# Mutations in a minibinder against an AlpA family phage regulatory protein

The target was an AlpA family phage regulatory protein from Gammaproteobacteria.

Target sequence: MTERTNESILAPERREIERELTFHFGPLIGYENLPRALGYRSSHALRQAEARGTLPVKIFKVPGRRGKFAFAMDIADWMVGLRAAISPPAVSGTPQDEAAALKPNQE

Starting binder sequence: PSAEEERELWRVARELLRALLEEMQELGDDEEDQEEAWRSTSRFLRFLAGGPATPETVAEMERLIAEVEARRARRRARRAA

Structure prediction before any mutation:
């Protein structure tokens, strides 16, 4: 018997989503795929979200590699969290902000 | 929604995600192709964030899967020509 119903239901889904992302992009998702994986129209939109502090996952540099990366695991957590958060309020004046407004958890 | 209804929505969501990811691997630099893929990804995220776990939402996601697969087929035909 699991302790939490939501986590019991969502843990398999997180694992499945992480597996799909990893299969297609690898465990580190880089510059060419990162905007697409997060639902940004372009790398420009991604950089704007970074400047605004609205990125749904942490991005970081990897020594010896160009651009920034995110873990597939973190993106999977974010996607599952969108559902658990039950449509966080979107305060957006543009269609592009929907991806930024879909942050899974707001403290 | 019941756990069963949520599980069914997640099953279709995973199928849709797979289709989108497969499309992303095939995209070139064509701006219209990129925009089509982006619009579908945005729709997927909206289904996750706010779509009720109903047969109607599942049917909408299944239709989007079919749209993605159809345009993937069109693009493959263009490249083969």
């Amino acid at each position: 018997m699991t302790e939490r119903t939501n986590e019991s239901i969502l843990a398999p889904e997180r694992r499945e989503i992480e597996r799909e992302l990893t299969f297609h992009f690898g465990p580190l998702i880089g510059y060419e795929n990162l905007p697409r994986a997060l639902g940004y129209r372009s790398s420009h939109a991604l950089r704007q979200a970074e400047a605004r502090g609205t990125l749904p996952v942490k991005i970081f540099k990897v020594p010896g590699r160009r651009g920034k990366f995110a873990f597939a695991m973190d993106i999977a957590d974010w996607m599952v969290g969108l559902r658990a958060a039950i449509s966080p309020p979107a305060v957006s004046g543009t269609p592009q902000d929907e991806a930024a407004a879909l942050k899974p958890n707001q403290e | 929604p019941s756990a069963e209804e949520e599980r069914e929505l997640w099953r279709v969501a995973r199928e849709l995600l797979r289709a989108l990811l497969e499309e992303m691997q095939e995209l070139g630099d064509d701006e219209e192709d990129q925009e089509e893929a982006w619009r579908s990804t945005s729709r997927f995220l909206r289904f996750l964030a706010g779509g009720p776990a109903t047969p109607e939402t599942v049917a909408e996601m299944e239709r989007l899967i079919a749209e993605v697969e159809a345009r993937r087929a069109r693009r493959r035909a263009r490249r083969a020509a």

Every structure and outcome here was computed, and none was measured.

## Q25E

With Q25E installed, the binder was predicted to bind about as well as the starting design. In binder helix 1, Q25 had hydrogen-bonded to the backbone of target H24 and rested against target H24 and F25. Glutamate lost the F25 contact but still hydrogen-bonded to H24, which may have sufficed. The starting design remained the current lead.

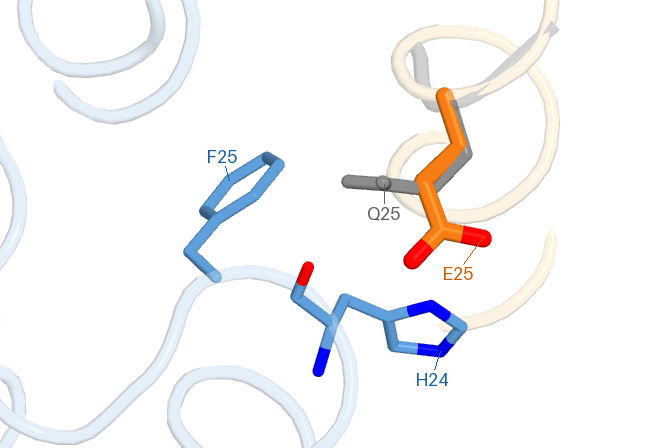
Q25E beside target H24 and F25, with the old side chain gray, the new one orange and target residues blue. These views use one predicted model apiece and draw its polar contacts as dashes; the discussion ignores those that don't recur across predictions.

## Q25K

Introducing Q25K decreased predicted affinity. Lysine still lay against target H24, but without a hydrogen bond or the contact with target F25. Since glutamate had given up F25 harmlessly, the missing bond or the positive charge was the likelier cause.

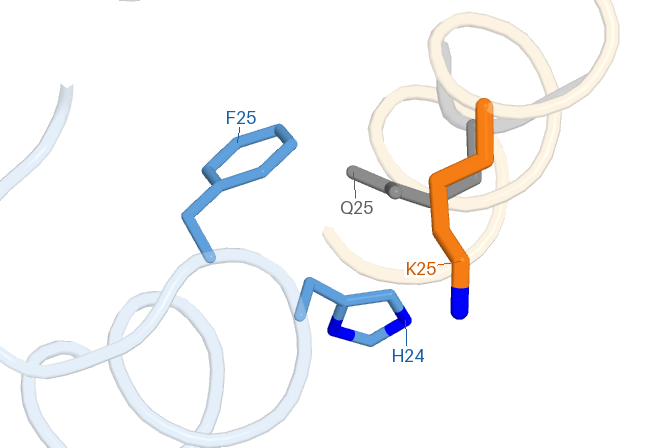
Q25K beside target H24 and F25.

## R18Q

In terms of predicted binding, R18Q was a large step backward. R18, in binder helix 1, had lain along target E20 and formed a salt bridge with it. Neutral glutamine could not supply that charge pairing, a plausible cause, although the candidate could not be placed reliably on the target.

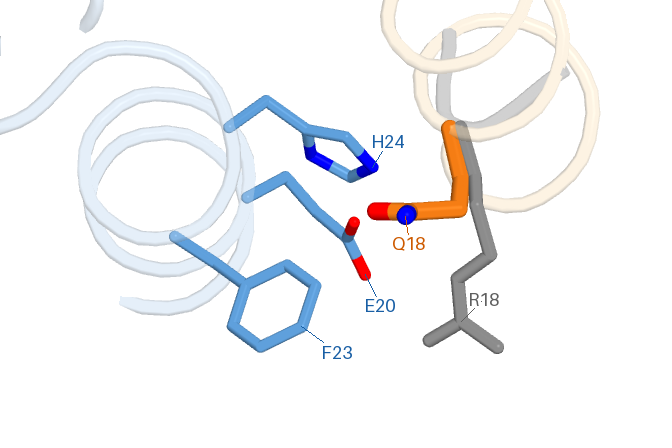
R18Q laid onto the earlier design's pose, near target E20, F23 and H24.

## E35M

With E35M installed, the binder was modelled as roughly equivalent, and the current lead stood. In binder helix 2, methionine replaced a salt bridge to target R41 with packing against the same residue. Binder L45 also reached target L82, and binder G50 gained a backbone hydrogen bond to target R83. These contacts may have offset the lost charge pair.

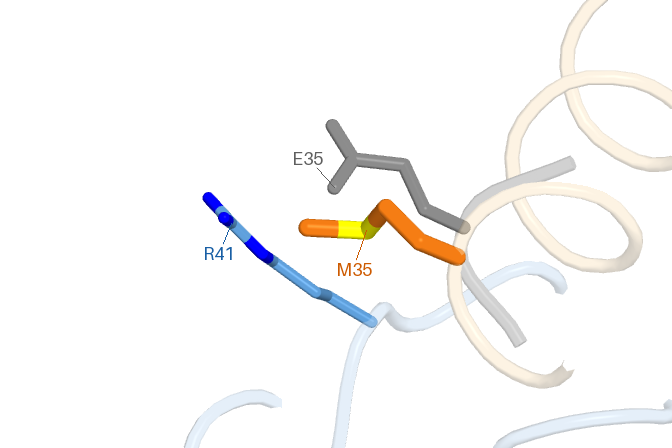
E35M beside target R41.

## L9F+W38H

Introducing L9F+W38H increased predicted affinity, and this candidate became the current lead. In binder helix 1, phenylalanine lay against target R83 as leucine had, offering an aromatic face that can suit arginine. In helix 2, histidine kept tryptophan's packing against target Y40 and R41 but lost its hydrogen bond to the backbone of target G39. The contacts did not explain the gain, and neither mutation was tried alone.

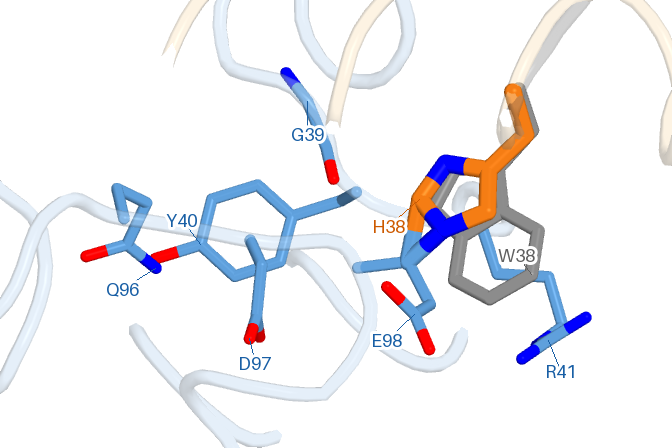
W38H with target G39, Y40, R41, Q96, D97 and E98.

## G51V

For predicted binding, G51V was neither a gain nor a loss, and it was not kept. This binder loop residue hydrogen-bonded to target R83 through its backbone both before and after, which probably explained why a side chain mattered little.

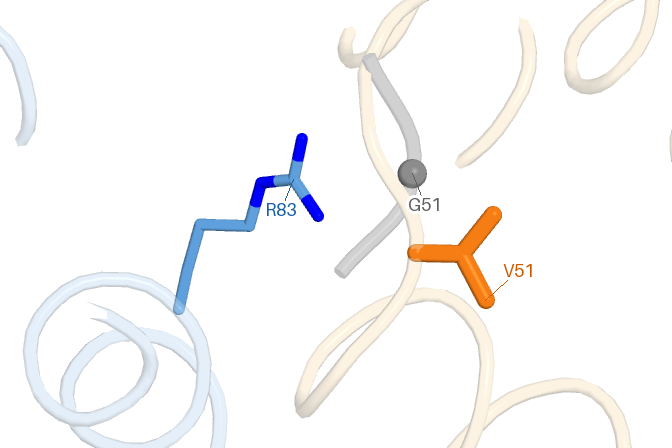
G51V beside target R83.

## E6L+G28P

With E6L+G28P installed, the binder was predicted to be far inferior. Leucine removed the salt bridge from E6, in binder helix 1, to target R83. Loop residue G28 had only grazed target R36, and proline made no lasting contact. Binder M24 also lost its backbone hydrogen bond to R36. Either the missing charge or a stiffened loop could have contributed.

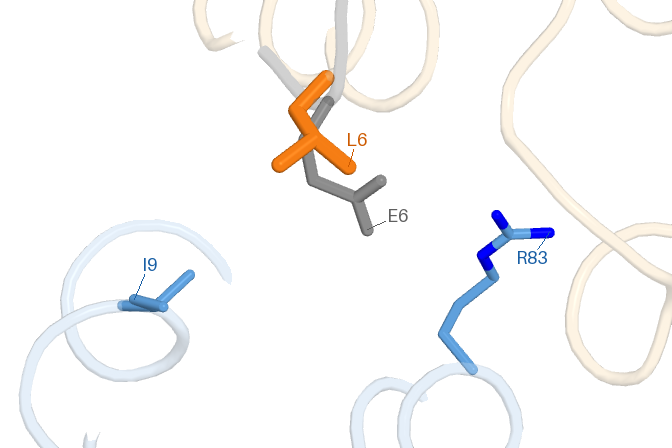
E6L near target I9 and R83.

## E6K

Introducing E6K sharply decreased predicted affinity. The salt bridge to target R83 disappeared, and lysine found no stable partner. Both candidates lacking E6 had fared much worse, suggesting that an acid was needed here, and lysine may also have repelled the arginine.

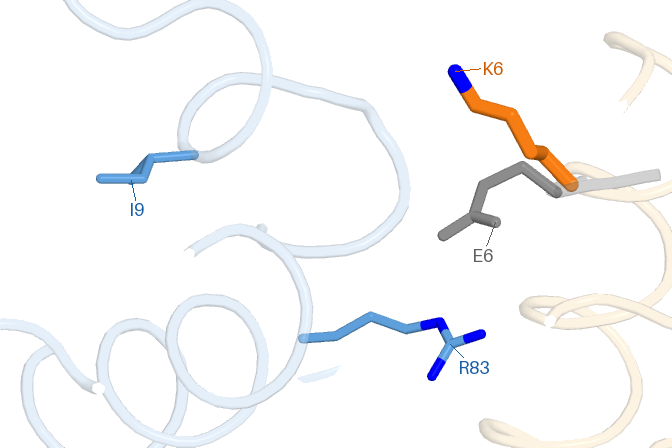
E6K near target I9 and R83.

## R18G+L27V

In terms of computed binding, R18G+L27V was a step backward. In the current lead, binder R18 lay along target E20, though without a distinct salt bridge, and binder loop residue L27 rested on target R36. Glycine only brushed target E20 and H24, while valine scarcely reached R36. Both shorter residues gave up packing, and glycine may also have loosened the helix.

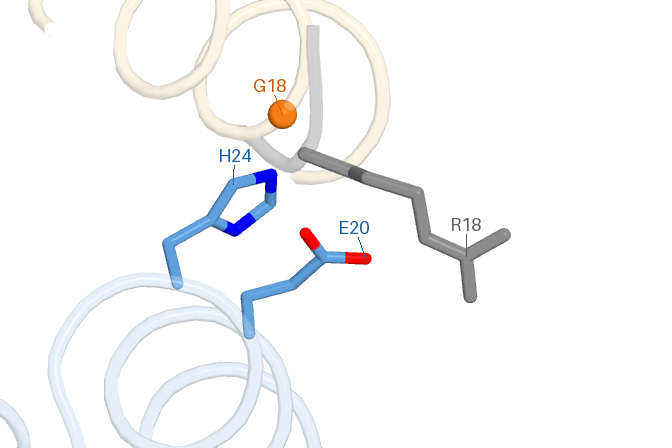
R18G near target E20 and H24.

## M24L+L27G

With M24L+L27G installed, the binder was expected to bind more weakly. Leucine, late in binder helix 1, kept methionine's packing against target F25 and R36 but lost the backbone hydrogen bond to R36. Glycine at binder position 27 lost steady contact with the target. Both mutations thus reduced the hold on R36, a possible shared cause.

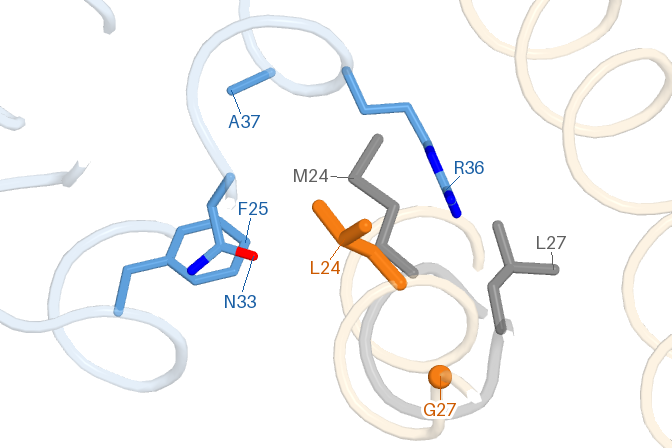
M24L+L27G with target F25, N33, R36 and A37.

## R18L

Introducing R18L decreased predicted affinity. Leucine made only glancing contact with target E20 and H24, where arginine had lain along E20. Leucine suits helices, so this result and the glutamine and glycine candidates together pointed to a need for arginine's reach, its charge or both.

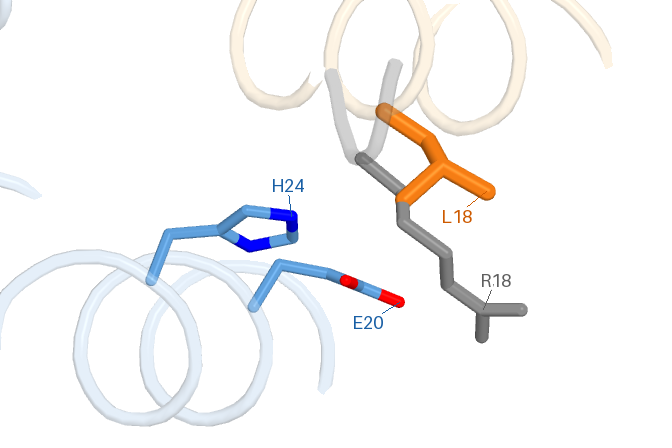
R18L near target E20 and H24.

## L27Y+F44V

For modelled binding, L27Y+F44V was a major setback. Despite its size, tyrosine hardly met target R36. In binder helix 2, valine lost the hydrophobic contact that F44 had made with target M79.

The surroundings shifted too: binder L17 left M79, and binder M24 stopped packing against R36. Binder L45 reached M79, while binder T41 met target G39 and hydrogen-bonded to the R36 backbone. These gains apparently did not compensate, and the two mutations' effects could not be separated.

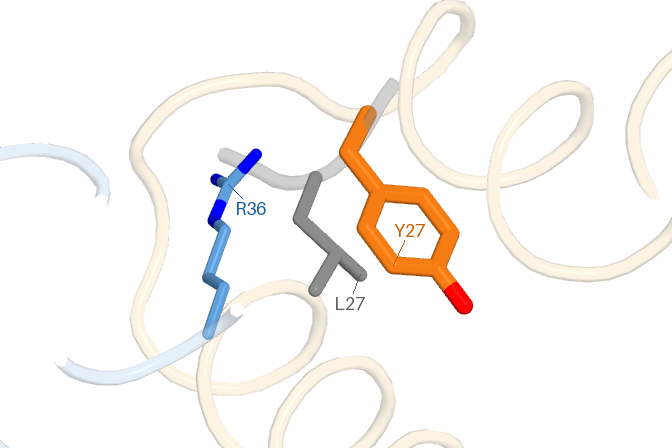
L27Y beside target R36.

## S42H

With S42H installed, the binder was predicted to be about equivalent, so the current lead stood. Serine, in binder helix 2, had skimmed target G39, and histidine skimmed target L102 and K103 instead. Neither engaged firmly, suggesting a peripheral position.

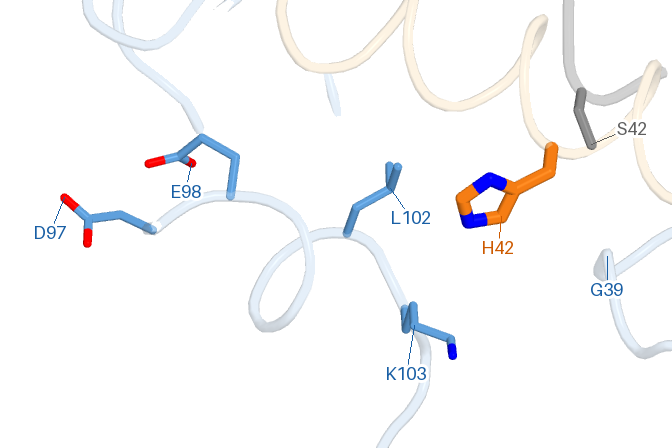
S42H with target G39, D97, E98, L102 and K103.

## E22K

Introducing E22K increased predicted affinity, and this candidate became the current lead. In binder helix 1, lysine lay against target H24 just as glutamate had. Nearby, binder M24 gained contact with target A37, and binder Q25 added a hydrogen bond to H24. Lysine made no salt bridge, so the benefit may have come from better seating of the helix or a more favorable charge near the target's acidic residues.

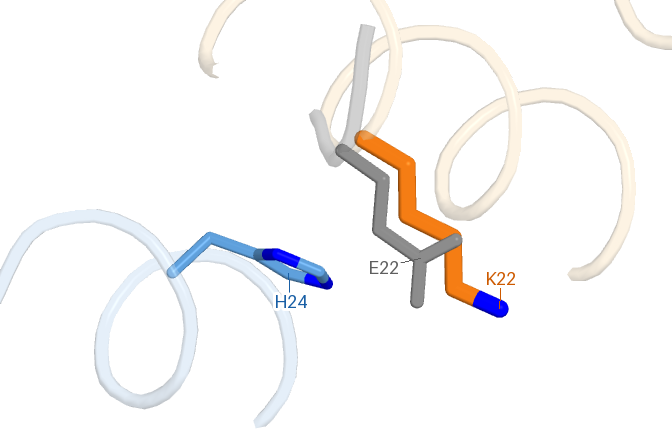
E22K beside target H24.

## G51A+E67R

In terms of predicted binding, G51A+E67R neither gained nor lost ground, and it was not carried forward. Alanine preserved the binder loop's backbone hydrogen bond to target R83. Position 67, in binder helix 3, had no lasting target contact with either side chain. Binder K22's packing and Q25's added hydrogen bond to target H24 both disappeared without evident cost, casting doubt on their importance.

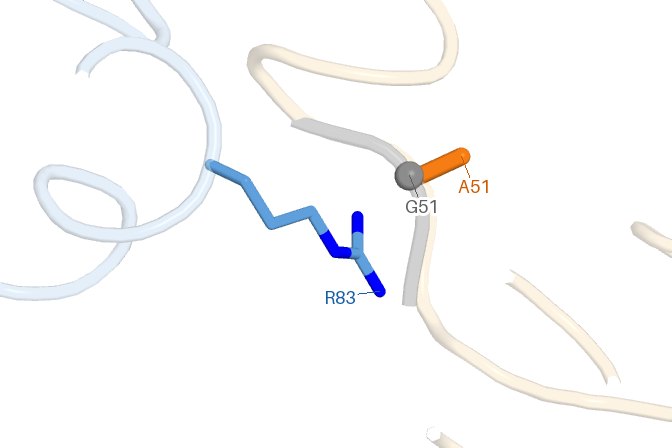
G51A beside target R83.

## F44D+L45E

With F44D+L45E installed, the binder was predicted to be much weaker, and no reliable bound arrangement emerged. In binder helix 2, F44 and L45 had covered target M79 and W78, respectively. Two acids facing this hydrophobic patch would probably have been costly to bury.

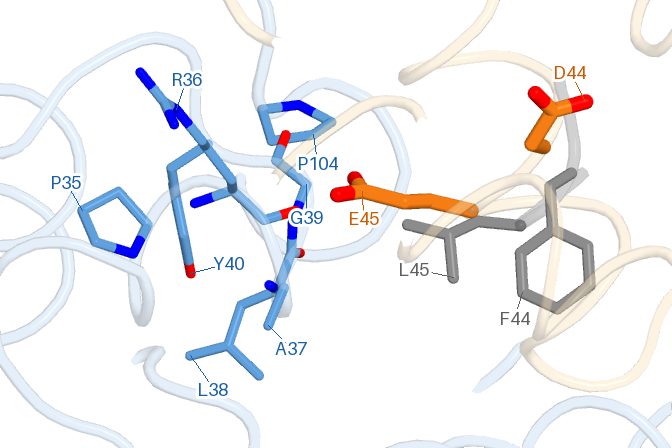
F44D+L45E laid onto the earlier design's pose, with target P35 through Y40 and P104.

## R14E+E35S

Introducing R14E+E35S greatly decreased predicted affinity and left the binder's placement uncertain. R14, in binder helix 1, had formed a salt bridge with target E13 and lain against target E16, so glutamate probably faced repulsion. Serine removed binder E35's pairing with target R41. The earlier tolerance of E35M cast suspicion on R14E, but methionine had kept packing that serine might not provide.

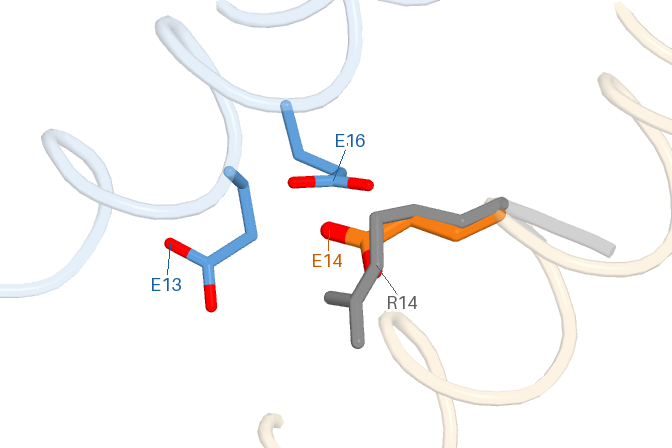
R14E near target E13 and E16.

## The final design

The best design overall carried L9F+E22K+W38H. It was predicted to bind better than the starting design, with a confidently modelled interface.

Final binder sequence: PSAEEEREFWRVARELLRALLKEMQELGDDEEDQEEAHRSTSRFLRFLAGGPATPETVAEMERLIAEVEARRARRRARRAA

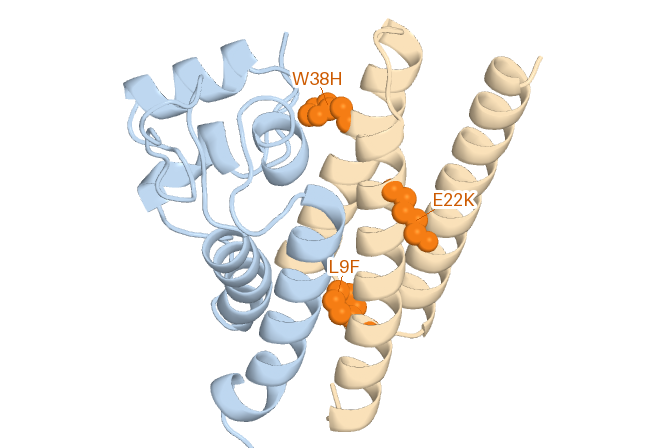
The final complex, with the target pale blue, the binder pale orange and side chains that differ from the start as orange spheres.

## What the target wanted from a binder

The predictions favored complementary charges along binder helix 1: an acid at position 6 for target R83, arginine at 18 for target E20 and, less certainly, arginine at 14 for target E13. Binder position 25 accepted glutamine or glutamate, both able to hydrogen-bond to target H24, and lysine was preferred over glutamate at 22.

They also favored hydrophobic cover from binder F44 and L45 over target M79 and W78, and from binder M24 and L27 around target R36, although these were only changed in pairs. Binder F9 against target R83 and H38 against target Y40 and R41 were supported only together. Binder W10, L17, L21 and L48 covered much of the remaining nonpolar surface, including target I17, L21, F25, M79 and V80, but were never varied.

Binder positions 35, 42, 51 and 67 tolerated some substitution without predicted gain. The predictions argued against removing the charges at binder 6 and 18, placing lysine at 25, loosening the contacts with target R36, or setting acids against the target's W78 and M79 patch.